Designing a minibinder for CheW

The target is the chemotaxis protein CheW from Paracoccaceae.

Target sequence: MTDAAPEEVKLLTFCVGAESFCLDIMAVRELRTWSPPTPLPHAPSYLSGVINLRGTILPVLDLAARLGLPSVEATERHVIIVVETASQSAGLVVEAVHAIRPVARDLFEPMPPAARNGSEDCLASLALVGGQMVRVIDVSAILTDRRAFSA

Starting binder sequence: MKIEAELMSVEHDGIEALVVEVKKDGKSYIKDVANYSTGIEIVKDKDGKLKYILYDEDDDEYTVKESSGISKLLNPDFDSYILN

The predicted pose of the binder on its target:
Amino acid sequence: MTDAAPEEVKLLTFCVGAESFCLDIMAVRELRTWSPPTPLPHAPSYLSGVINLRGTILPVLDLAARLGLPSVEATERHVIIVVETASQSAGLVVEAVHAIRPVARDLFEPMPPAARNGSEDCLASLALVGGQMVRVIDVSAILTDRRAFSA
Amino acid sequence: MKIEAELMSVEHDGIEALVVEVKKDGKSYIKDVANYSTGIEIVKDKDGKLKYILYDEDDDEYTVKESSGISKLLNPDFDSYILN
Repeated sequence: MTDAAPEEVKLLTFCVGAESFCLDIMAVRELRTWSPPTPLPHAPSYLSGVINLRGTILPVLDLAARLGLPSVEATERHVIIVVETASQSAGLVVEAVHAIRPVARDLFEPMPPAARNGSEDCLASLALVGGQMVRVIDVSAILTDRRAFSA
Repeated sequence: MKIEAELMSVEHDGIEALVVEVKKDGKSYIKDVANYSTGIEIVKDKDGKLKYILYDEDDDEYTVKESSGISKLLNPDFDSYILN
């Protein structure tokens, strides 16, 4: 590619079941081996519990459940991706992390309108990574409590 | 104890993995990125450059260098470690 190529975004790629996803590495604070979270009573099904991360209590989300995908019981082979926004932090349980890849900005595409229903409301965009279109997670949307409603 | 570490991506038959190579006392060890109890912290400077920090069991800090080579090793012993 030319020296005049657009700004690159470093994407952490990972999988949930048979599906590949990625997210902007700038939102990632830490990667760690899964350990069992302390359950919280009456929590949403996608909230597995909390862990103590060096003195800070961190909510841990089952990312498959949060996205409306089939989830499996986590094991020590799973990874927690610790993500952070300006206002929130959480751990996302995934089955494996794969790579950190630089991806040119012009290889990102908006989500198609039909794909914005349901679980895909938590996706920011698509990105062409290694010849495949990969779904890019919207970290802020993932961390939003969907139990809130206006009615 | 001084521990040098390098974060890298490896690939075999379309299977990718993010691993840490730790060099200690002249020996090299390859581990899945999340095999340490404290994990691997990703720190960003003001220019967006990444720094990887790994803590051992005694709360000692290491700086993990970002690998310049994304696909460093594809060999049977290394790939079997990653695929398990």

Every structure described here, and every gain, loss or lack of effect, is a computational estimate rather than a measurement.

Trial 1. Can the binder replacements L18Q, I40F and I42T be regarded as beneficial for engaging the target?

Prediction: No, they are highly detrimental, and the starting design remains the reference, meaning the best design so far. In it, binder L18, I40 and I42 form backbone hydrogen bonds with target H98, L31 and R29, respectively, and lie against target I100, L31, I25 and V28. The variant cannot be placed reliably. Making two of these nonpolar side chains polar and enlarging the third may spoil the fit.

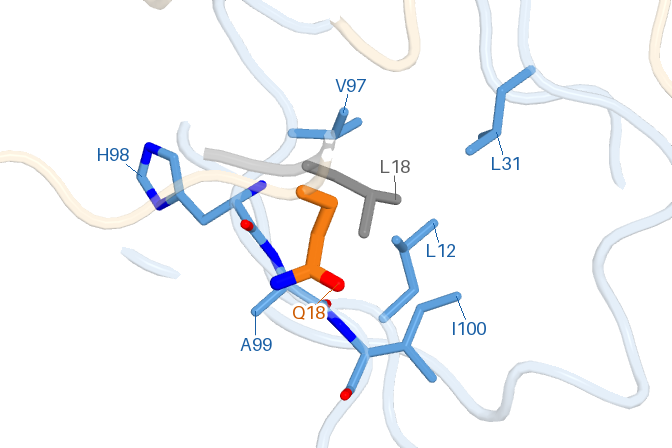
L18Q overlaid on the earlier pose near target V97, H98 and I100, with the old side chain gray, the new one orange and target residues blue. Only one of the repeated predictions is pictured each time, with dashes for its possible hydrogen bonds; the description keeps to bonds found in a majority of the models.

Trial 2. What are I42F and I70M likely to do to binding?

Prediction: Likely nothing, so the reference stands. Binder F42 keeps the backbone bond to target R29 and the contacts with target I25, V28 and L31, suggesting that this patch has room for a ring. Binder M70, in a loop, only grazes target A99 and R101.

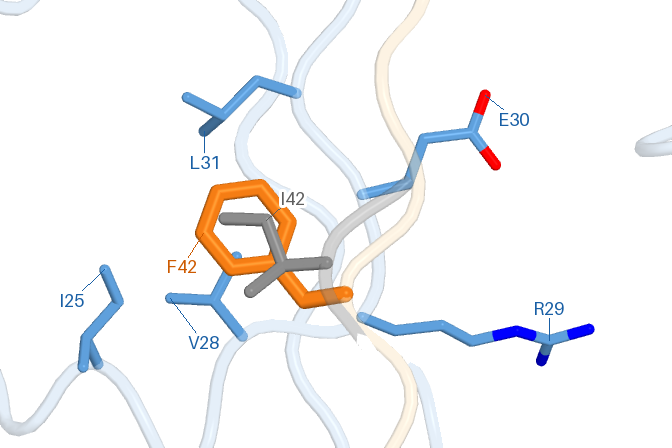
I42F beside target I25, V28, R29 and L31.

Trial 3. How do Y36R and G48S rate as modifications to the binder?

Prediction: Very harmful, most likely, and neither is kept. Binder Y36 only brushes target T33, as binder G48 does target M26, yet the variant has no dependable bound position. Such faint contacts do not explain so large a loss.

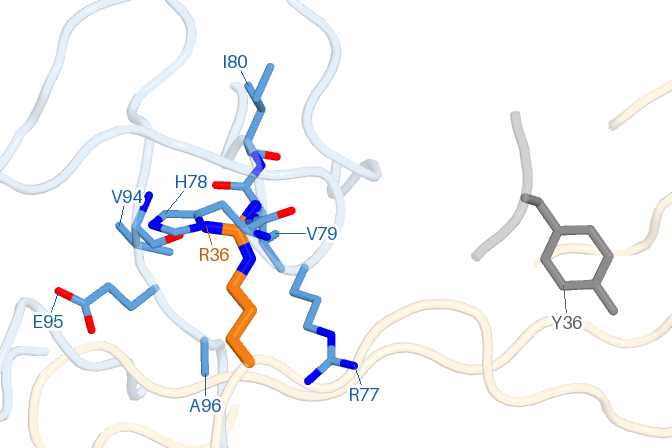
Y36R overlaid on the earlier pose near target R77, H78, V79 and E95.

Trial 4. Is the variant with L7D and Y52D a weaker or stronger partner for the target?

Prediction: Much weaker, it appears, so the reference is unchanged. Binder Y52 rests on target I100, which binder L7 also touches lightly. With aspartates at both strand positions, no convincing complex emerges, plausibly because charged groups are costly to bury against an isoleucine.

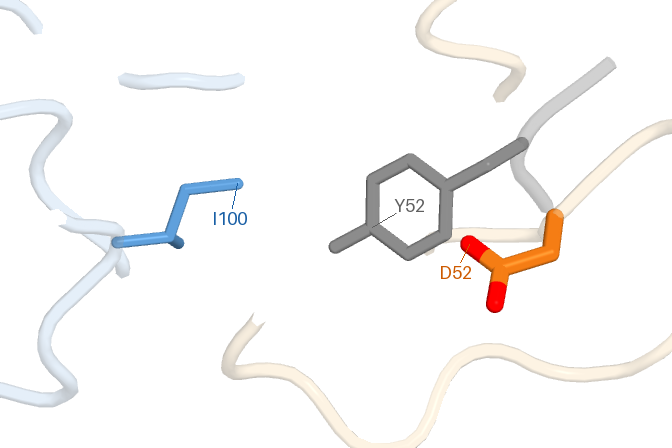
Y52D beside target I100.

Trial 5. Can A17R and Y52F be regarded as beneficial for engaging the target?

Prediction: Yes, they are beneficial, and both enter the reference. Binder F52 covers target I100 as the tyrosine did, while binder R17, like the alanine, just skims target V97 and H98. Shedding the hydroxyl may suit a nonpolar neighbor, but the similar contacts leave it unclear which replacement helps.

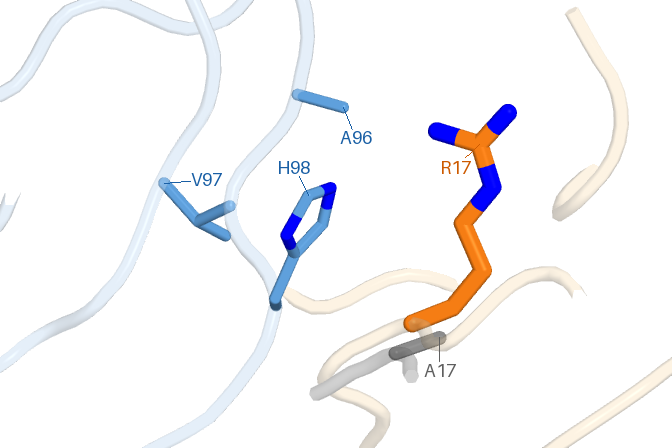
A17R beside target A96, V97 and H98.

Trial 6. What are N35T, L50D and E66W likely to do to binding?

Prediction: Likely nothing overall, and they are not carried forward. The salt bridge to target K10 passes from binder E66 to D50, and binder W66 lies against target K10, I100 and P102. Binder T35 adds a backbone hydrogen bond with target T33. These gains may be offset elsewhere, as binder I42 loses its packing on target L31 and binder K44 its bond to target V28.

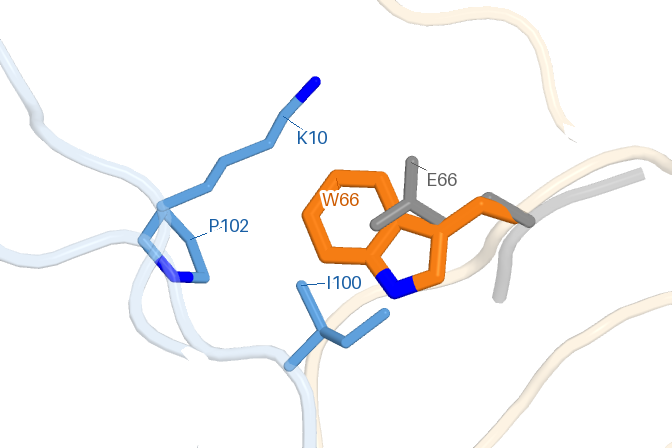
E66W beside target K10, I100 and P102.

Trial 7. How do E16V and I40Q rate as modifications to the binder?

Prediction: Severely harmful, most likely, so the reference holds. Binder E16 rests against target H98 and forms a salt bridge with target R101, which valine cannot do. Binder I40 pairs with the backbone of target L31, where a polar glutamine may be a poorer fit. Either could matter, since the variant's placement is too uncertain to interpret.

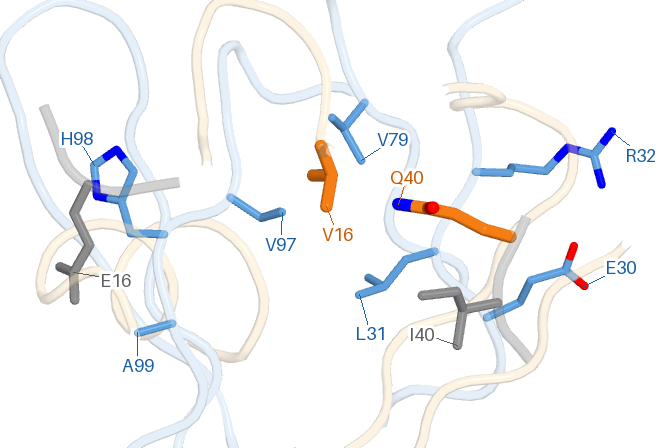
E16V and I40Q overlaid on the earlier pose near target L31, R32 and H98.

Trial 8. Is the variant with Y36L and T38G a weaker or stronger partner for the target?

Prediction: Stronger, it appears, and it becomes the reference. Both loop positions had little hold on the target in the previous reference. Now binder L36 and G38 make backbone hydrogen bonds with target T33 and R32, respectively. Binder S9 also settles against target A99, though binder A34 loses its packing on target R32. The smaller residues may let the loop present its backbone more favorably.

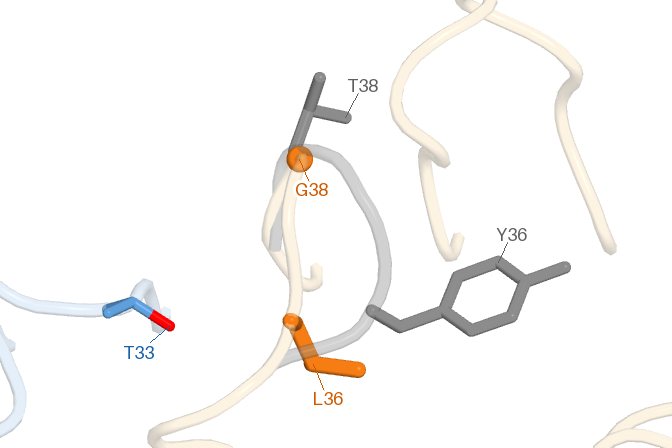
T38G and Y36L beside target T33.

Trial 9. Can E16F and E41Q be regarded as beneficial for engaging the target?

Prediction: No, they are detrimental and are dropped. Binder E16 and E41 give up their salt bridges with target R101 and R29, and the binder shifts, bringing its F16 against target L31 and R32 and its Q41 against target E30. Binder D13 gains a salt bridge with target R77, but binder S9 loses its hold on target H98 and A99, and binder L18 its packing on target V97. The new contacts apparently fail to repay these losses.

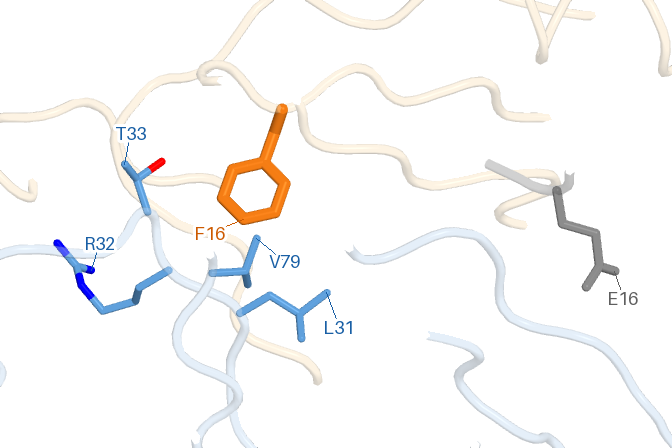
E16F near target L31, R32, T33 and V79, with the old binder overlaid on the new pose.

Trial 10. What are E16F and L50D likely to do to binding?

Prediction: Likely diminish it sharply, leaving the reference in place. No trustworthy bound arrangement is found. Phenylalanine cannot keep the salt bridge to target R101, and aspartate replaces a leucine lying against target K10 and I25. L50D was tolerated alongside N35T and E66W, so its effect may depend on the replacements that accompany it.

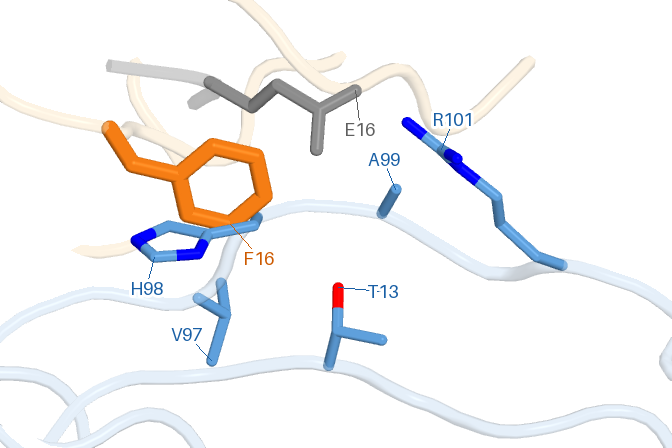
E16F overlaid on the earlier pose near target H98, A99 and R101.

Trial 11. How do E16R, I40Y and E41V rate as modifications to the binder?

Prediction: Very harmful, most likely, and none is retained. The acids that pair with target R101 and R29 are both gone. Binder R16 may even repel target R101, and binder Y40 may crowd the strand pairing at target L31, although there is no reliable model of the complex to confirm either idea.

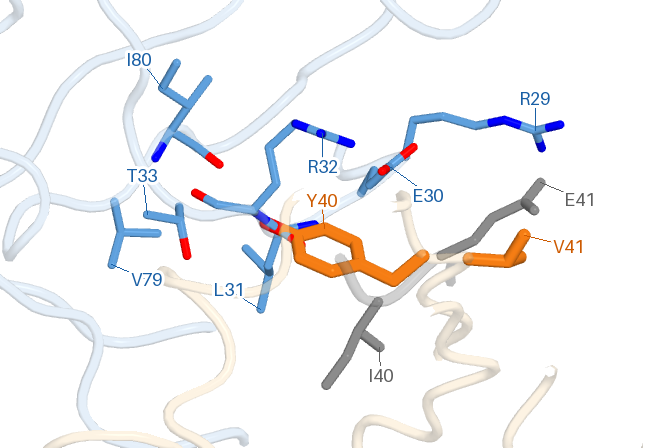
I40Y and E41V overlaid on the earlier pose near target R29, E30 and L31.

Trial 12. Is the variant with V33E and L50I a weaker or stronger partner for the target?

Prediction: Weaker, it appears, so the reference stays. Binder position 33 keeps its backbone bond with target T33 but trades target V97 for V79, putting a charge against a nonpolar side chain, probably at a cost. Binder position 50 leaves target K10 and I25 for M26. The backbone bond with target R32 also passes from binder G38 to S37.

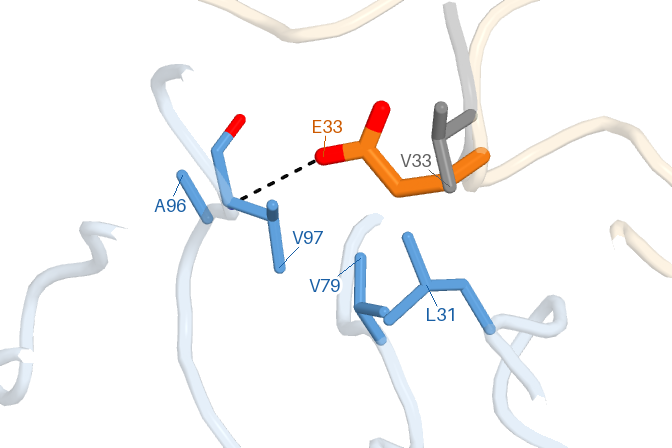
V33E beside target L31, V79, A96 and V97.

Trial 13. Can A34V and I42L be regarded as beneficial for engaging the target?

Prediction: No, they are detrimental and are set aside. Both positions keep their backbone bonds, and binder V34 gains contact with target V79. However, binder L42 lacks the isoleucine's packing on target L31, and binder K44 loses its bond to the backbone of target I25. Shape may matter here even when the chemistry stays nonpolar.

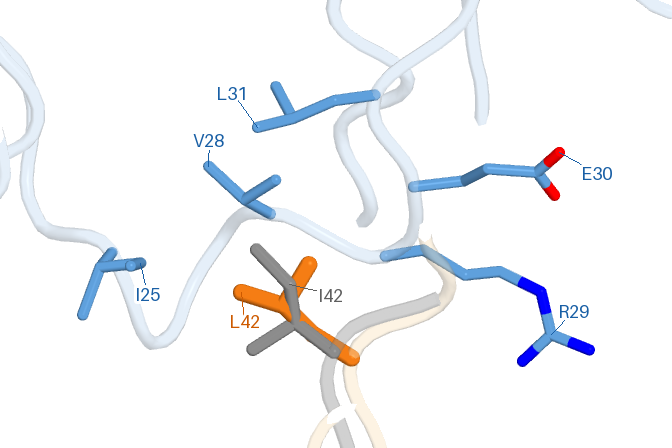
I42L beside target I25, V28, R29 and L31.

Trial 14. What are V33I, E41G and P76S likely to do to binding?

Prediction: Likely enhance it, and all three join the reference. Binder I33 keeps the valine's contact with target V97 and also reaches target L31, R32 and V79, plausibly filling this largely nonpolar patch better. Binder Y55 gains contact with target E30, while binder S76 has no lasting target contact. The gain comes despite the loss of binder E41's salt bridge with target R29 and of the backbone bonds from binder positions 33 and 36 to target T33.

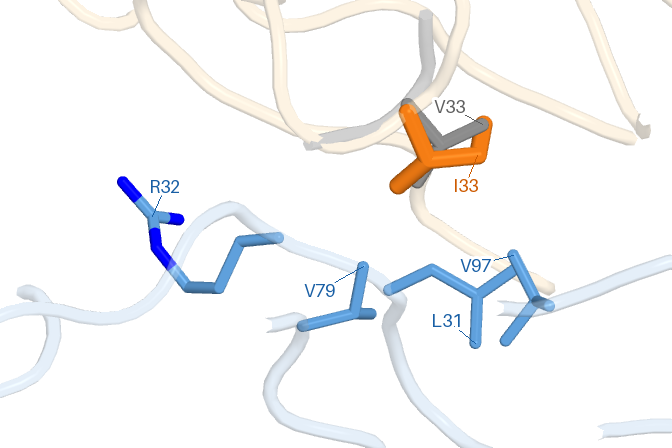
V33I beside target L31, R32, V79 and V97.

Trial 15. How do G48K and D79K rate as modifications to the binder?

Prediction: Beneficial, most likely, and the reference takes both. Where glycine scarcely reached target M26, binder K48 lies against it, probably using the nonpolar stretch of its side chain. Binder R17 now meets target A96, and binder I33 and L36 regain backbone bonds with target T33. Binder K79, in the helix, makes no stable target contact, though an indirect contribution is possible.

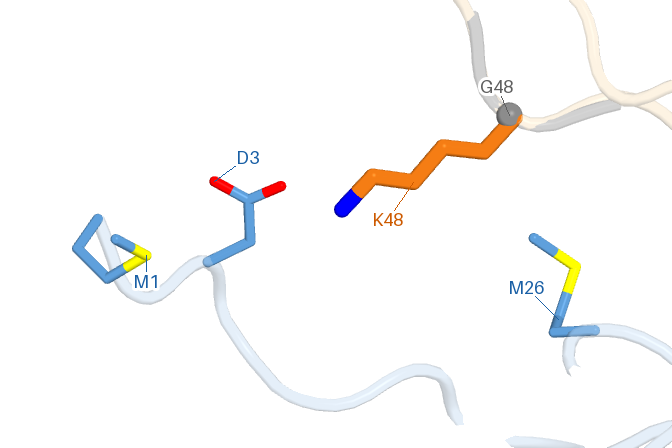
G48K beside target M1, D3 and M26.

Trial 16. Is the variant with S68D and N75G a weaker or stronger partner for the target?

Prediction: Apparently neither, and the reference is kept. Binder positions 68, in a loop, and 75, in the helix, have no persistent contact with the target before or after, which is consistent with a neutral result.

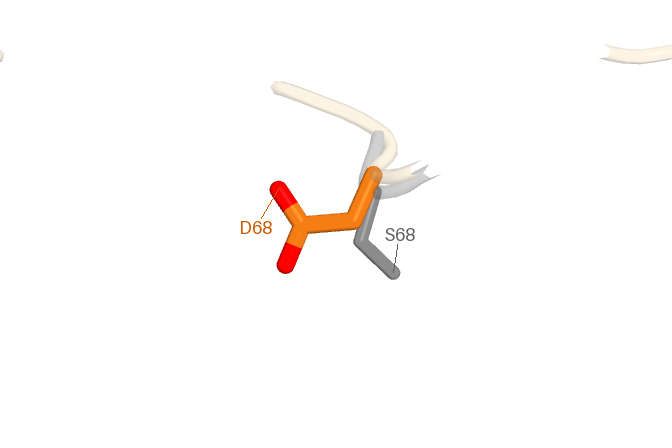
S68D, with no target residue near enough to draw.

Trial 17. Can I30D and S71K be regarded as beneficial for engaging the target?

Prediction: No, they are detrimental and are not adopted. Neither strand position steadily engages the target in either design, yet binder I33 loses its packing on target R32. Aspartate is generally a poor strand former, so the harm may travel through the binder's own fold.

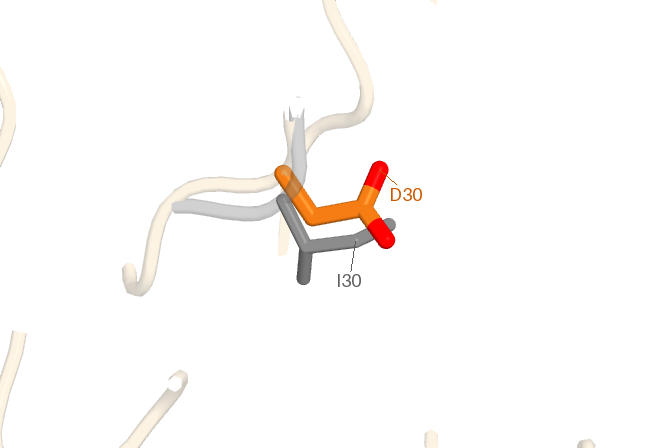
I30D, with no target residue in drawing range.

Trial 18. What are M8K, E21A and F78Y likely to do to binding?

Prediction: Likely diminish it, so the reference remains. Binder positions 8 and 21 lie in strands and 78 in the helix, all without sustained target contact before or after. Binder R17 no longer rests on target A96, but the contacts otherwise offer little explanation.

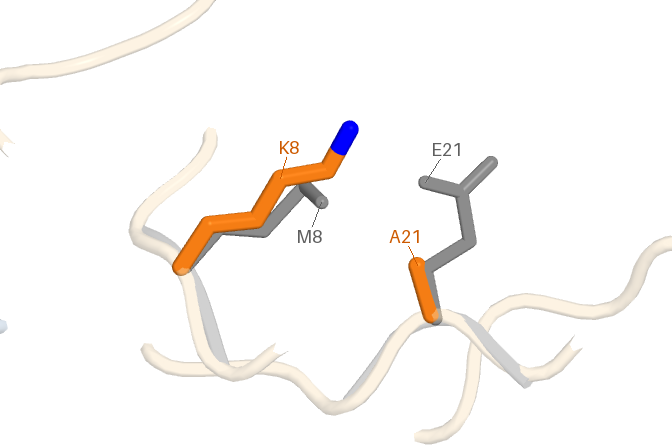
M8K and E21A, with no target residue close enough to show.

The best design overall is the reference from trial 15, carrying A17R, V33I, Y36L, T38G, E41G, G48K, Y52F, P76S and D79K. It is predicted to be a far better partner than the starting design, with a confidently modelled interface.

Final binder sequence: MKIEAELMSVEHDGIERLVVEVKKDGKSYIKDIANLSGGIGIVKDKDKKLKFILYDEDDDEYTVKESSGISKLLNSDFKSYILN

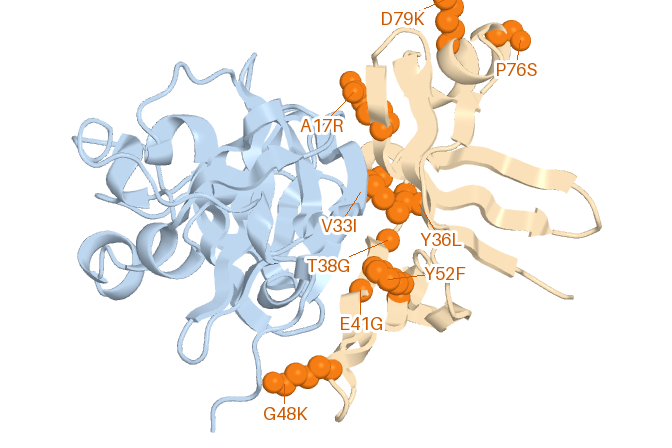
The whole final complex, with the target pale blue, the binder pale orange and side chains that differ from the start as orange spheres.

The predictions favor a binder that pairs its backbone with two target strands: binder L18 with target V97 and H98, and binder I40 and I42 with target L31 and R29. Around these pairings they favor nonpolar side chains, with binder L18 and F52 on target I100, binder I42 and L50 on target I25, and binder I33 among target L31, V79 and V97. They also favor a binder loop, containing L36 and G38, whose backbone bonds with target T33, and lysines at binder positions 44 and 48 against target M26. Binder E16 supplies an acid for target R101, and binder E66 one for target K10, whereas the salt bridge to target R29 appears dispensable.

The predictions disfavor variants that remove binder E16, put polar or charged residues at binder positions 18, 40 or 42, put acids at 33 or 52, or put aromatic rings at 40. They also counsel care with binder positions that make little or no target contact. Because every trial combines replacements, each of these preferences is an inference from edits made together.